A tyrosine on a helix of the ribonuclease VapC from Pyrodictiaceae marked the target site, which combined hydrophobic side chains with glutamates and loop arginines. The starting design was an 85-residue minibinder.

Target sequence: MIYVDTNVVVSYVNRRDPLHEAAERLVARLRSRGLVASQLVVLELFAVYSRVMKVNDIELEAIVEYSLATLGARVEQVECVKLFAEAQRYAHVLRLRTLDLLHVVSAYLLGAEGIATFDRDIVAKSTTIEETLGLRVYTSPQPSNRS

Starting binder: NKLYDKAEKLFDEFDKVYDDDDDDDDDEKNKKLQKIAEEVLEILAKDPKFYFSPFFYEQIKSPKRSKPALNALRKAVRKRRKEEQ

The two are predicted to dock like this:
């Protein structure tokens, strides 16, 4: 199974996102292996959608559920005390910011074979993540930047 | 609540049309599905607790996305209905 980061979910669901087509290609490549998210992804989706849209609690719940269902990802619970303890254990090796670290360690604790993400910090650490945790990092080529 | 009952009937109608494999015209089926989905939002929006963003309207207009969007909405409405009992 492949753990899906929040940014992949948002880009997949939002057809106007600059990374939408990249997210469609990535998901098409990985979906048959089983997509999984954690409660951390659910929380981030609530936070993101609440900031970028005017929604009430009912629509917010619907959009978060829709996002995961459309992607075909199931939600698995990671025990929070264990998550924080394992994140502390690997922090010095991975050297990621807190949310990125929690996503990577969540994928590890769920027994995922990899993590799908567009996050440049996670992608830059892909060799270390694979060597330390046995997790592959799946991403798409990013669009060329313009100055 | 009468609005919830009307919405449930429309959810059932959507699923009946969606599951009908004998539909002769995919474009006509998709237009019918979009109309039912819009009616669900219009009925629920009569209750001021429901406010639907342009994003959600856009999902229900898409043939590929309308069913998962309505399924997610149905789950949220049913959860709210149970909490009000």
């Amino acid at each position: 199974m492949i753990y899906v980061d929040t940014n992949v979910v948002v880009s997949y669901v939002n057809r106007r996102d600059p990374l939408h087509e990249a997210a469609e290609r990535l998901v098409a490549r990985l979906r048959s292996r089983g997509l999984v998210a954690s409660q951390l992804v659910v929380l981030e989706l609530f936070a993101v959608y609440s900031r970028v849209m005017k929604v009430n609690d009912i629509e917010l719940e619907a959009i978060v559920e829709y996002s995961l269902a459309t992607l075909g990802a199931r939600v698995e619970q990671v025990e929070c005390v264990k998550l924080f303890a394992e994140a502390q254990r690997y922090a010095h090796v991975l050297r990621l910011r807190t949310l990125d670290l929690l996503h990577v360690v969540s994928a590890y604790l769920l027994g995922a074979e990899g993590i799908a993400t567009f996050d440049r910090d996670i992608v830059a650490k892909s060799t270390t993540i694979e060597e330390t945790l046995g997790l592959r990092v799946y991403t798409s080529p990013q669009p060329s930047n313009r100055s | 609540n009468k609005l919830y009952d009307k919405a449930e009937k429309l959810f059932d109608e959507f699923d009946k049309v969606y599951d009908d494999d004998d539909d002769d015209d995919d474009d006509e089926k998709n237009k019918k599905l979009q109309k039912i989905a819009e009616e669900v939002l219009e009925i629920l929006a009569k209750d001021p607790k429901f406010y639907f963003s342009p994003f959600f309207y856009e999902q229900i207009k898409s043939p590929k996305r309308s069913k998962p969007a309505l399924n997610a909405l149905r789950k949220a409405v049913r959860k709210r209905r149970k909490e009000e009992q």

All structures and changes in binding were computed, and none was confirmed by measurement. In each round, substitutions were made in the binder and compared with the best design so far, called the reference. The starting design was the first reference.

## Round 1

Against the reference, Leu73Val with Lys79Phe was predicted to give a much poorer binder. Both positions lay in binder helix 4, where Leu73 had grazed target Ala62 and Lys79 had formed a salt bridge with target Glu61. The variant could not be placed reliably on the target. Phenylalanine cannot pair with a carboxylate, which may have contributed. Neither substitution was kept.

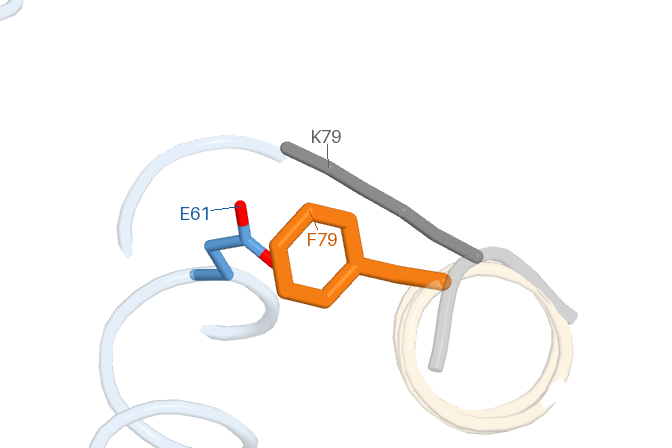
Lys79Phe near target Glu61, with the variant laid onto the reference pose (old side chain gray, new side chain orange, target residues blue). The close-ups each come from a single predicted structure, whose polar contacts are dashed; only those that persist from model to model count as bonds in the text.

## Round 2

With Tyr51Arg and Phe55Val, the modelled interaction was strongly disfavoured, and the pair was dropped. Binder Tyr51, in a loop, had rested on target Lys54, while Phe55, in helix 3, had lain against target Val13, Met53, Ile63 and Tyr66. No dependable pose emerged. Valine probably underfilled this hydrophobic patch, and arginine may have brought a positive charge too close to the lysine.

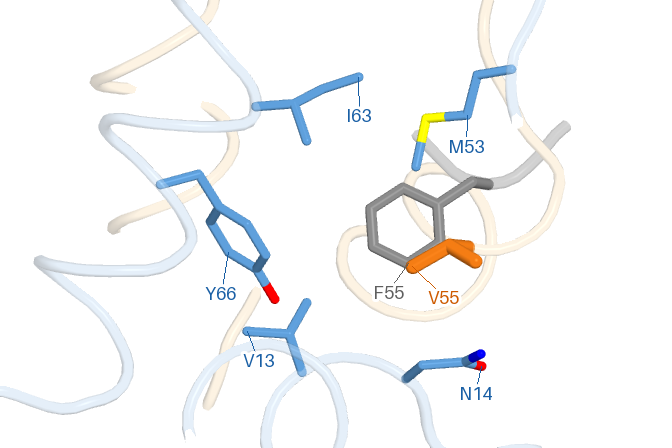
Phe55Val with target Val13, Met53, Ile63 and Tyr66.

## Round 3

Phe52Leu with Phe55Ile amounted to a large predicted loss for binding, and the reference stood. In binder helix 3, Phe52 had leaned on target Glu59, one turn from Phe55. The new arrangement was uncertain. Both replacements remained hydrophobic but were smaller and not aromatic, suggesting that hydrophobicity alone was insufficient at one or both positions.

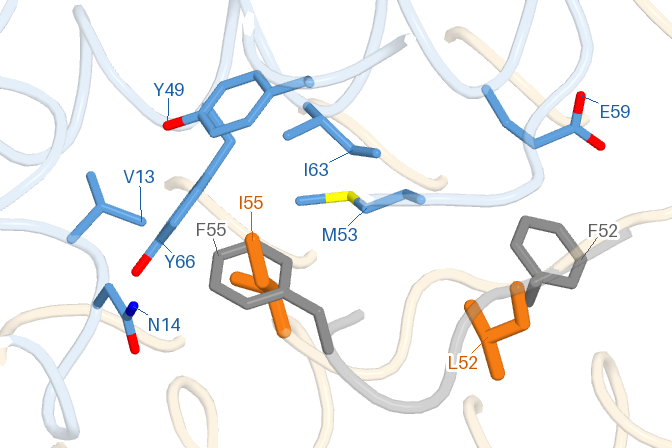
Phe55Ile and Phe52Leu with target Val13, Met53, Glu59, Ile63 and Tyr66.

## Round 4

Applied to this binder, Phe50Ile and Leu73Phe were predicted to be detrimental to binding and were not retained. Binder loop residue Phe50 had covered target Ile58, whereas Leu73 had made only marginal contact with target Ala62. The variant lacked a trustworthy pose. Removing a ring from the loop or crowding helix 4 with one could each have been responsible.

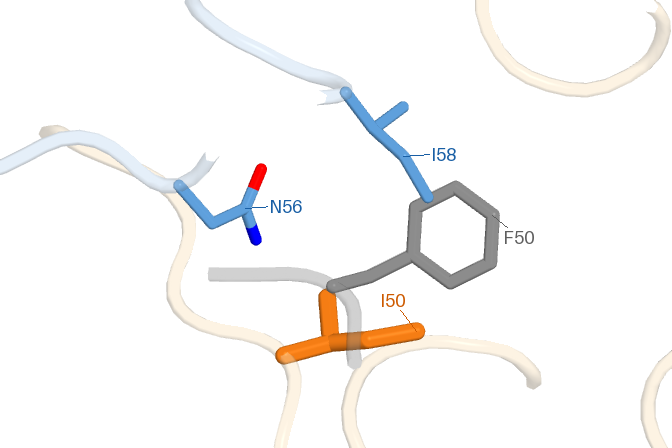
Phe50Ile with target Asn56 and Ile58.

## Round 5

Relative to the reference, Arg65Tyr with Ala76Gly was expected to leave a far poorer binder and was discarded. Binder Arg65, in helix 4, had hydrogen-bonded to the backbone of target Tyr12 and Val13 and lain along target Val13, Arg15 and Tyr66. Binder Ala76 had touched target Ala62. No binding geometry was established. Tyrosine cannot reproduce arginine's array of hydrogen-bond donors, and glycine may have loosened the helix.

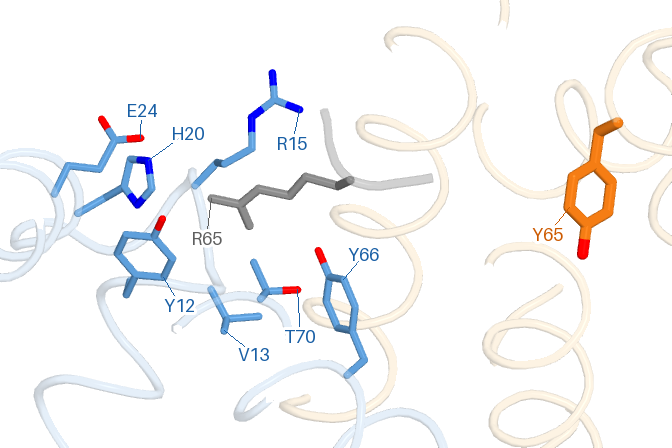
Arg65Tyr laid onto the reference pose, with target Tyr12, Val13, Arg15 and Tyr66.

## Round 6

Under Phe56Leu and Ala72Val, the computed interaction was heavily disfavoured, so neither was carried forward. Binder Phe56, in helix 3, had contacted target Ala62 and Ile63, and Ala72, in helix 4, had nestled against target Ala62, Glu65 and Tyr66. The variant's position was unresolved. Leucine may have left a gap, while branched valine may have been too bulky where the helices met.

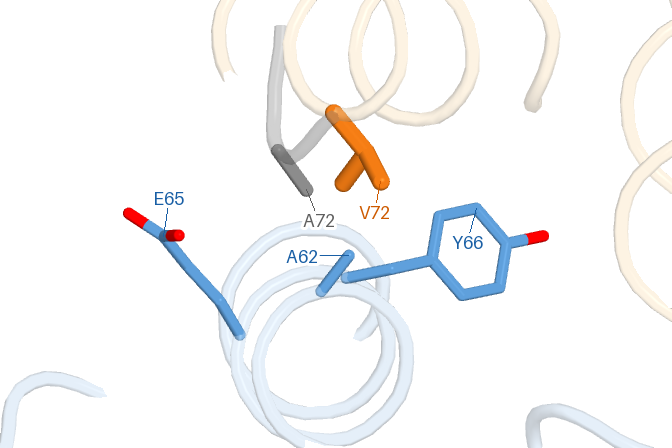
Ala72Val with target Ala62, Glu65 and Tyr66.

## Round 7

Ser62Asp with Ala72Leu registered as a large loss for predicted binding, and the pair was set aside. Binder Ser62, in the loop before helix 4, had just reached target Arg15, a possible partner for aspartate. Leucine at binder position 72, however, needed much more room against the target helix than alanine did. Crowding was plausible, although the pose was too uncertain to show it.

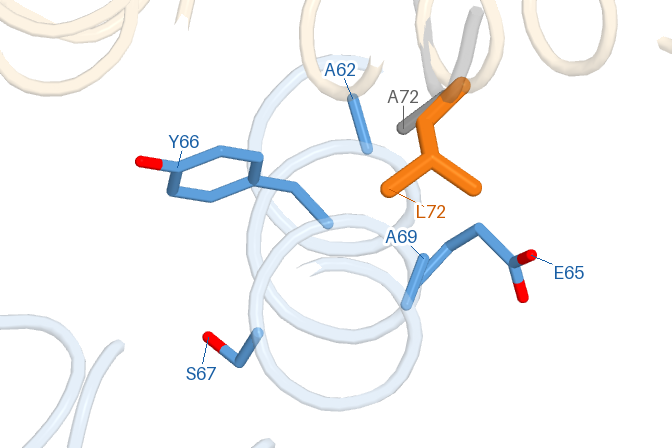
Ala72Leu laid onto the reference pose, with target Ala62, Glu65 and Tyr66.

## Round 8

Arg65His and Leu73Ser were together predicted to be highly detrimental to binding and were rejected. The modelling did not settle on a complex. Histidine, shorter than arginine and mostly uncharged, probably could not keep the hydrogen bonds to the backbone of target Tyr12 and Val13. Because binder Leu73 had little target contact, any cost of serine may have arisen within the binder's fold.

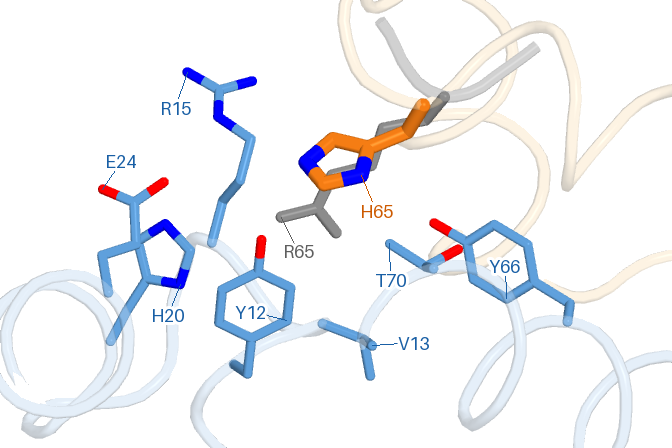
Arg65His with target Tyr12, Val13, Arg15 and Tyr66.

## Round 9

Against the reference, Ser62Asp with Ser66Ile was predicted to give a much better binder, which became the new reference. Where binder Ser62 had only brushed target Arg15, Asp62 formed a salt bridge, despite lying near the like charge of target Glu24. Binder position 66, in helix 4, had no persistent target contact before or after. Binder Phe56 gained contact with target Tyr66, and binder Gln59 gained a hydrogen bond to the backbone of target Val13.

The charge pair and a better-seated helix 3 may explain the gain, but neither substitution was tested alone. Since Ser62Asp also appeared in round 7, Ala72Leu became the likelier cause of that loss.

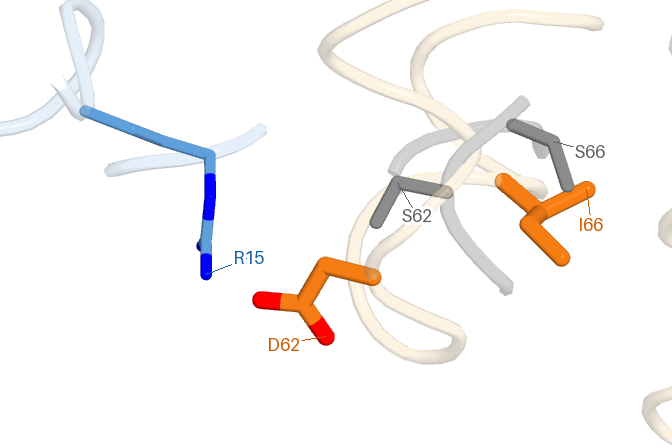
Ser62Asp and Ser66Ile, with target Arg15.

## Round 10

With Phe55Trp and Phe56Leu, the modelled interaction was greatly disfavoured, and the reference was unchanged. Binder Trp55 still met target Met53, Ile63 and Tyr66 but no longer Val13. Binder Leu56 gave up target Ile63 and Tyr66 and only skimmed Glu59. Binder Gln59 and Arg65 lost their hydrogen bonds to the target backbone, while the far end of helix 4 gained contacts with target Ile58 and Glu61. Enlarging one side chain and shrinking its neighbour appeared to have tilted the binder.

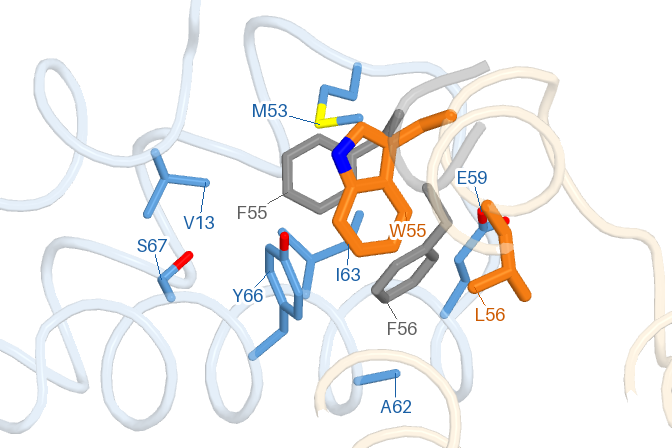
Phe55Trp and Phe56Leu with target Val13, Met53, Glu59, Ile63 and Tyr66.

## Round 11

Phe55Leu with Phe56Met was a major predicted loss for binding and was not adopted. Both of these binder rings had contacted target Ile63 and Tyr66, and without them no convincing pose was found. Leucine and methionine presumably could not supply the same broad, rigid surface.

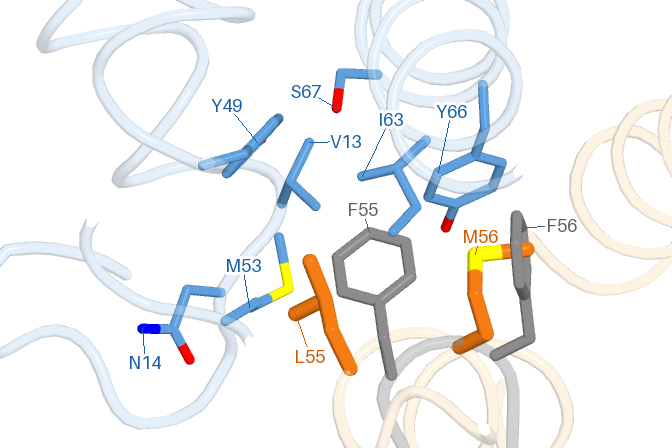
Phe55Leu and Phe56Met with target Val13, Met53, Ile63 and Tyr66.

## Round 12

In this binder, Phe55Leu and Arg65Ile were predicted to be severely detrimental to binding and were dropped. In the reference, binder Arg65 lay near the positive charge of target Arg15 but also formed a salt bridge with target Glu24, alongside its backbone hydrogen bonds. The variant's contacts could not be assigned. Isoleucine can make neither polar interaction, and leucine probably covered less of the hydrophobic patch than Phe55 had.

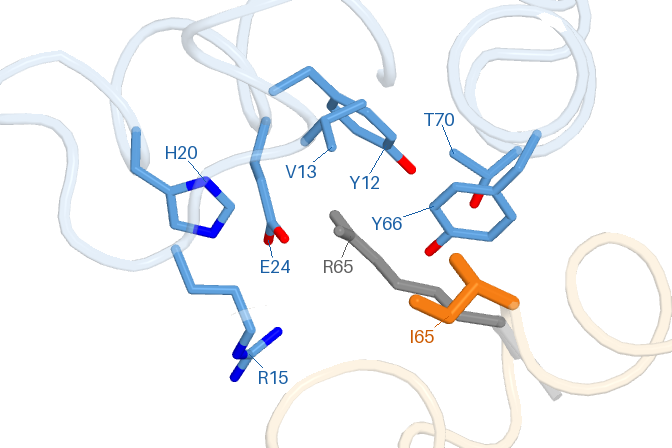
Arg65Ile laid onto the reference pose, with target Tyr12, Val13, Arg15, Glu24 and Tyr66.

## Round 13

Compared with the reference, Glu58Lys with Arg65Glu was expected to leave a far poorer binder and was not kept. Binder Glu58, in helix 3, had paired with target Arg16, and binder Arg65 with target Glu24. No reliable complex was obtained. In the reference geometry, both reversals would have turned attraction into repulsion, a likely reason for the loss.

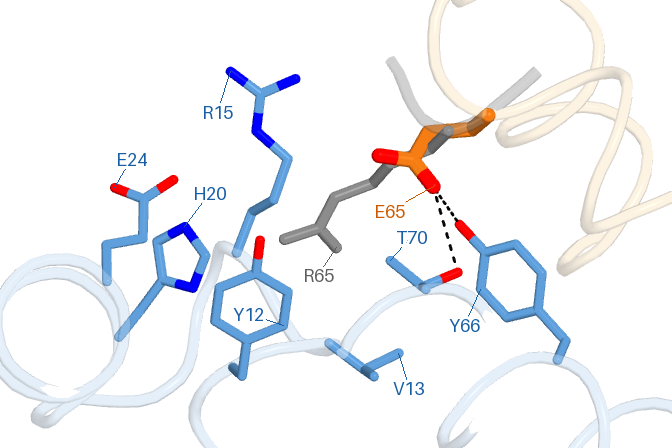
Arg65Glu with target Tyr12, Val13, Arg15, Glu24 and Tyr66.

## Round 14

Under Ala72Arg and Ala76Trp, the computed interaction was sharply disfavoured, and both alanines stayed. Binder Ala72 had sat against target Ala62 and Tyr66, and Ala76 had lightly touched target Ile58 and Ala62. The variant's placement was doubtful. As in rounds 6 and 7, added bulk on this face of helix 4 may have held it away from the target.

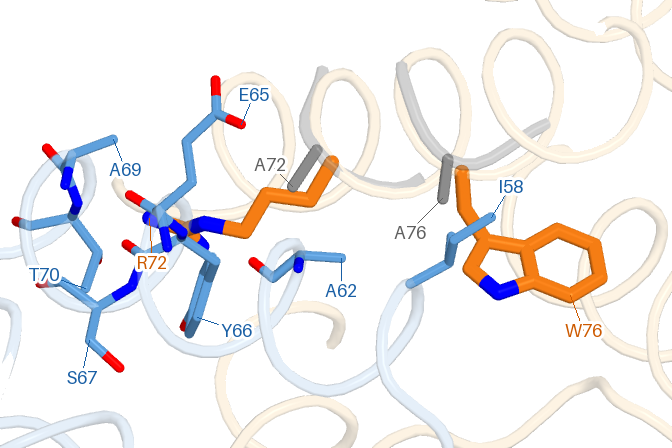
Ala72Arg and Ala76Trp laid onto the reference pose, with target Ile58, Ala62, Glu65 and Tyr66.

## Round 15

Asp47His with Arg80Gln was a large predicted gain for binding, and the variant became the reference. Binder loop position 47 had no lasting target contact with either side chain. Near the end of helix 4, binder Gln80 rested on target Ile58 as Arg80 had. Elsewhere, binder Phe52 gained contact with target Ile63, perhaps through a small shift of the preceding loop. These contacts did not explain the size of the gain or which substitution produced it.

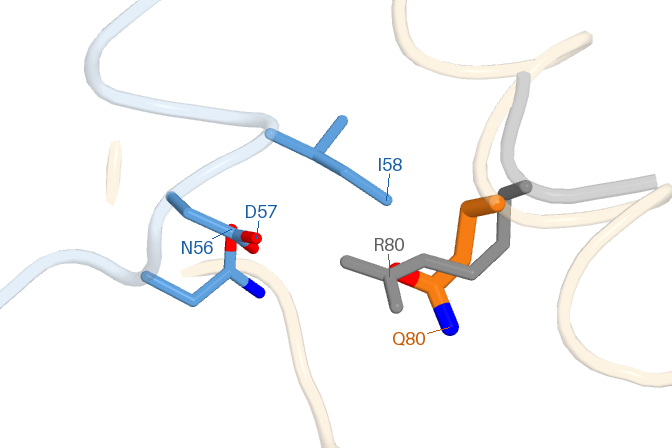
Arg80Gln with target Asn56, Asp57 and Ile58.

## Round 16

Applied together, Phe50His and Glu58Gln were predicted to be very detrimental to binding and were discarded. Binder Phe50 had by now lain on target Glu59, whereas His50 only grazed target Asn56. Binder Glu58 had made a salt bridge to target Arg16 and a backbone hydrogen bond to Arg15, but neutral Gln58 held no stable contact. Binder Tyr51 also lost its backbone hydrogen bond to target Glu59, and Phe52 left target Ile63. Although binder Phe56 gained target Ala62, the attachment appeared to have loosened at both ends of helix 3.

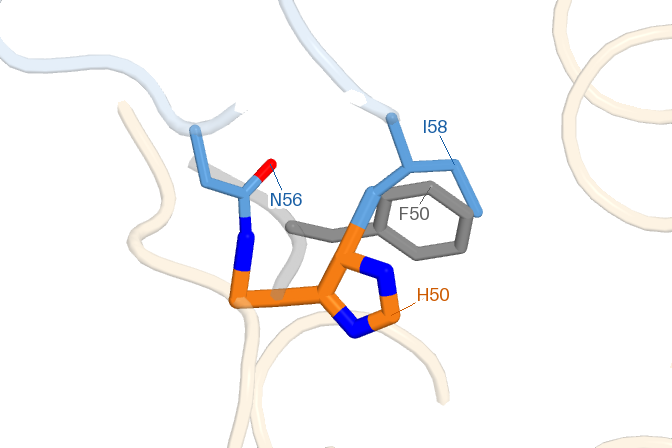
Phe50His with target Asn56 and Ile58, the old binder laid onto the new pose.

## Round 17

Against the reference, Phe50Tyr with Gln59Phe was predicted to give a much poorer binder and was rejected. Binder Gln59, in helix 3, had hydrogen-bonded to target Tyr66 and the backbone of Val13. The variant had no well-defined pose. A phenylalanine side chain can form neither bond, which offered a likely explanation, although the added hydroxyl at binder position 50 could also have mattered.

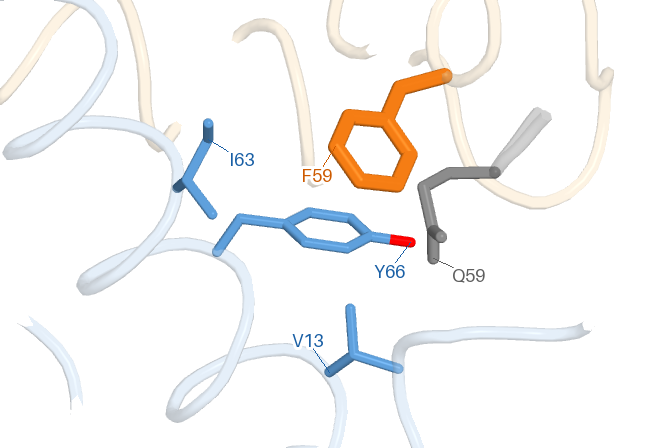
Gln59Phe with target Val13, Ile63 and Tyr66.

## Round 18

With Arg65Phe and Glu83Tyr, the modelled interaction was disfavoured, and the reference stood. Binder Phe65 lay against target Tyr12, Tyr66 and Thr70, without arginine's backbone hydrogen bonds or its salt bridge to target Glu24. Near the binder's C-terminus, Tyr83 lost the faint contact of Glu83 with target Ile58. Binder Phe52, Pro68 and Ala72 parted from target Ala62, Thr70 and Tyr66, respectively. Aromatic contact apparently did not make up for these losses.

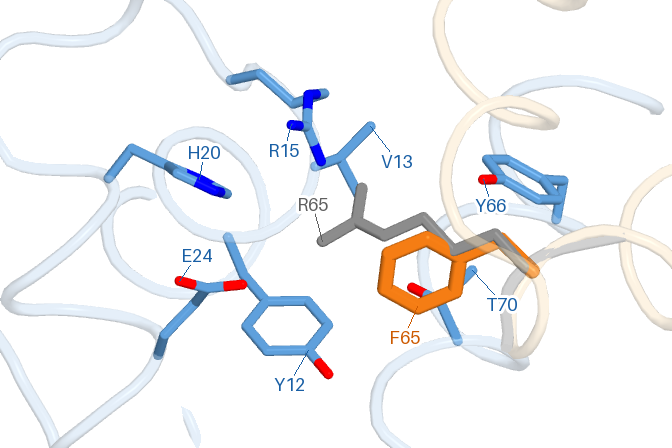
Arg65Phe with target Tyr12, Val13, Glu24, Tyr66 and Thr70.

## Round 19

Phe52Lys with Phe55Val was a large predicted loss for binding and was not retained. Binder Phe52 had covered target Glu59, Ala62 and Ile63 and made a backbone hydrogen bond to Glu59. Lys52 scarcely reached that glutamate, despite its opposite charge. Of the target patch beneath binder Phe55, Val55 kept only Met53. New contacts from binder Tyr51 to target Asn56 and binder Phe56 to target Ala62 apparently could not offset the lost hydrophobic contact.

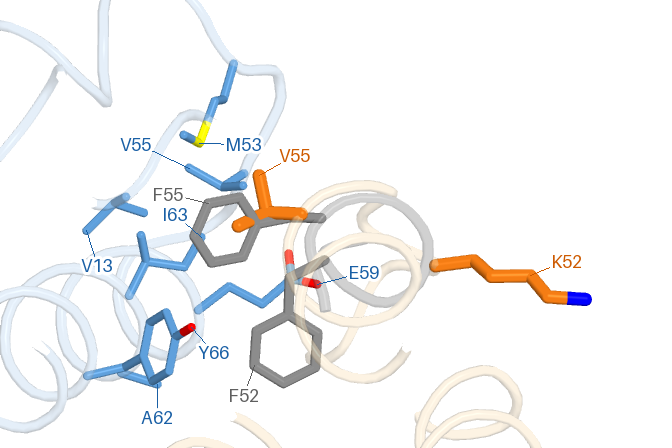
Phe55Val and Phe52Lys with target Val13, Met53, Glu59, Ala62, Ile63 and Tyr66.

## The final design

The best design was the round 15 variant, carrying Asp47His, Ser62Asp, Ser66Ile and Arg80Gln. It was predicted to bind far better than the starting design, and its interface was modelled with confidence.

Final binder: NKLYDKAEKLFDEFDKVYDDDDDDDDDEKNKKLQKIAEEVLEILAKHPKFYFSPFFYEQIKDPKRIKPALNALRKAVRKQRKEEQ

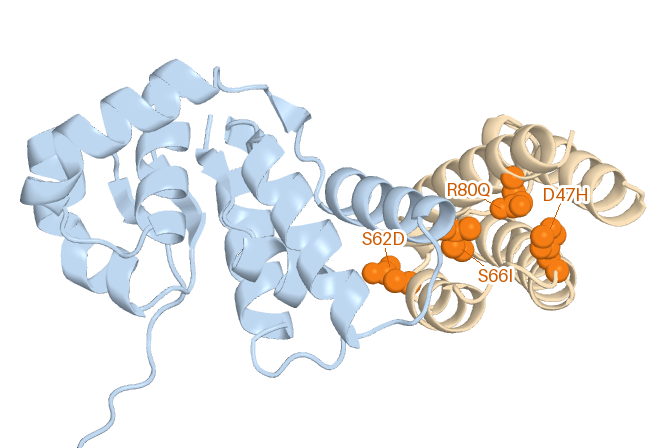
The whole final complex, with the target pale blue, the binder pale orange and side chains that differ from the start shown as orange spheres.

## What the predictions favoured

Because substitutions came in pairs, preferences at single positions remained inferences. The predictions favoured phenylalanine at binder positions 52, 55 and 56, covering the target surface formed by Val13, Met53, Ala62, Ile63 and Tyr66, and at position 50 beside target Glu59. Every variant replacing one of these rings fared worse, whether with an aliphatic, polar or larger aromatic side chain.

Around this core, the models favoured specific polar partners. Binder Gln59 hydrogen-bonded to target Tyr66 and the Val13 backbone, and binder Arg65 reached the backbone of target Tyr12 and Val13 while pairing with Glu24. Binder Glu58, Lys75 and Lys79 complemented target Arg16, Glu65 and Glu61, respectively, although Lys75 was never varied. Alanine at binder positions 72 and 76 appeared to let helix 4 lie close to the target.

Both predicted gains came from changes at the rim of the interface or outside it. Binder Asp62 was favoured together with Ile66, although its salt bridge to target Arg15 did not persist in the final model, and His47 was favoured together with Gln80. The predictions argued against replacing the core phenylalanines, removing or reversing the paired charges, giving up the hydrogen bonds to the target backbone, and adding bulk where the helices met.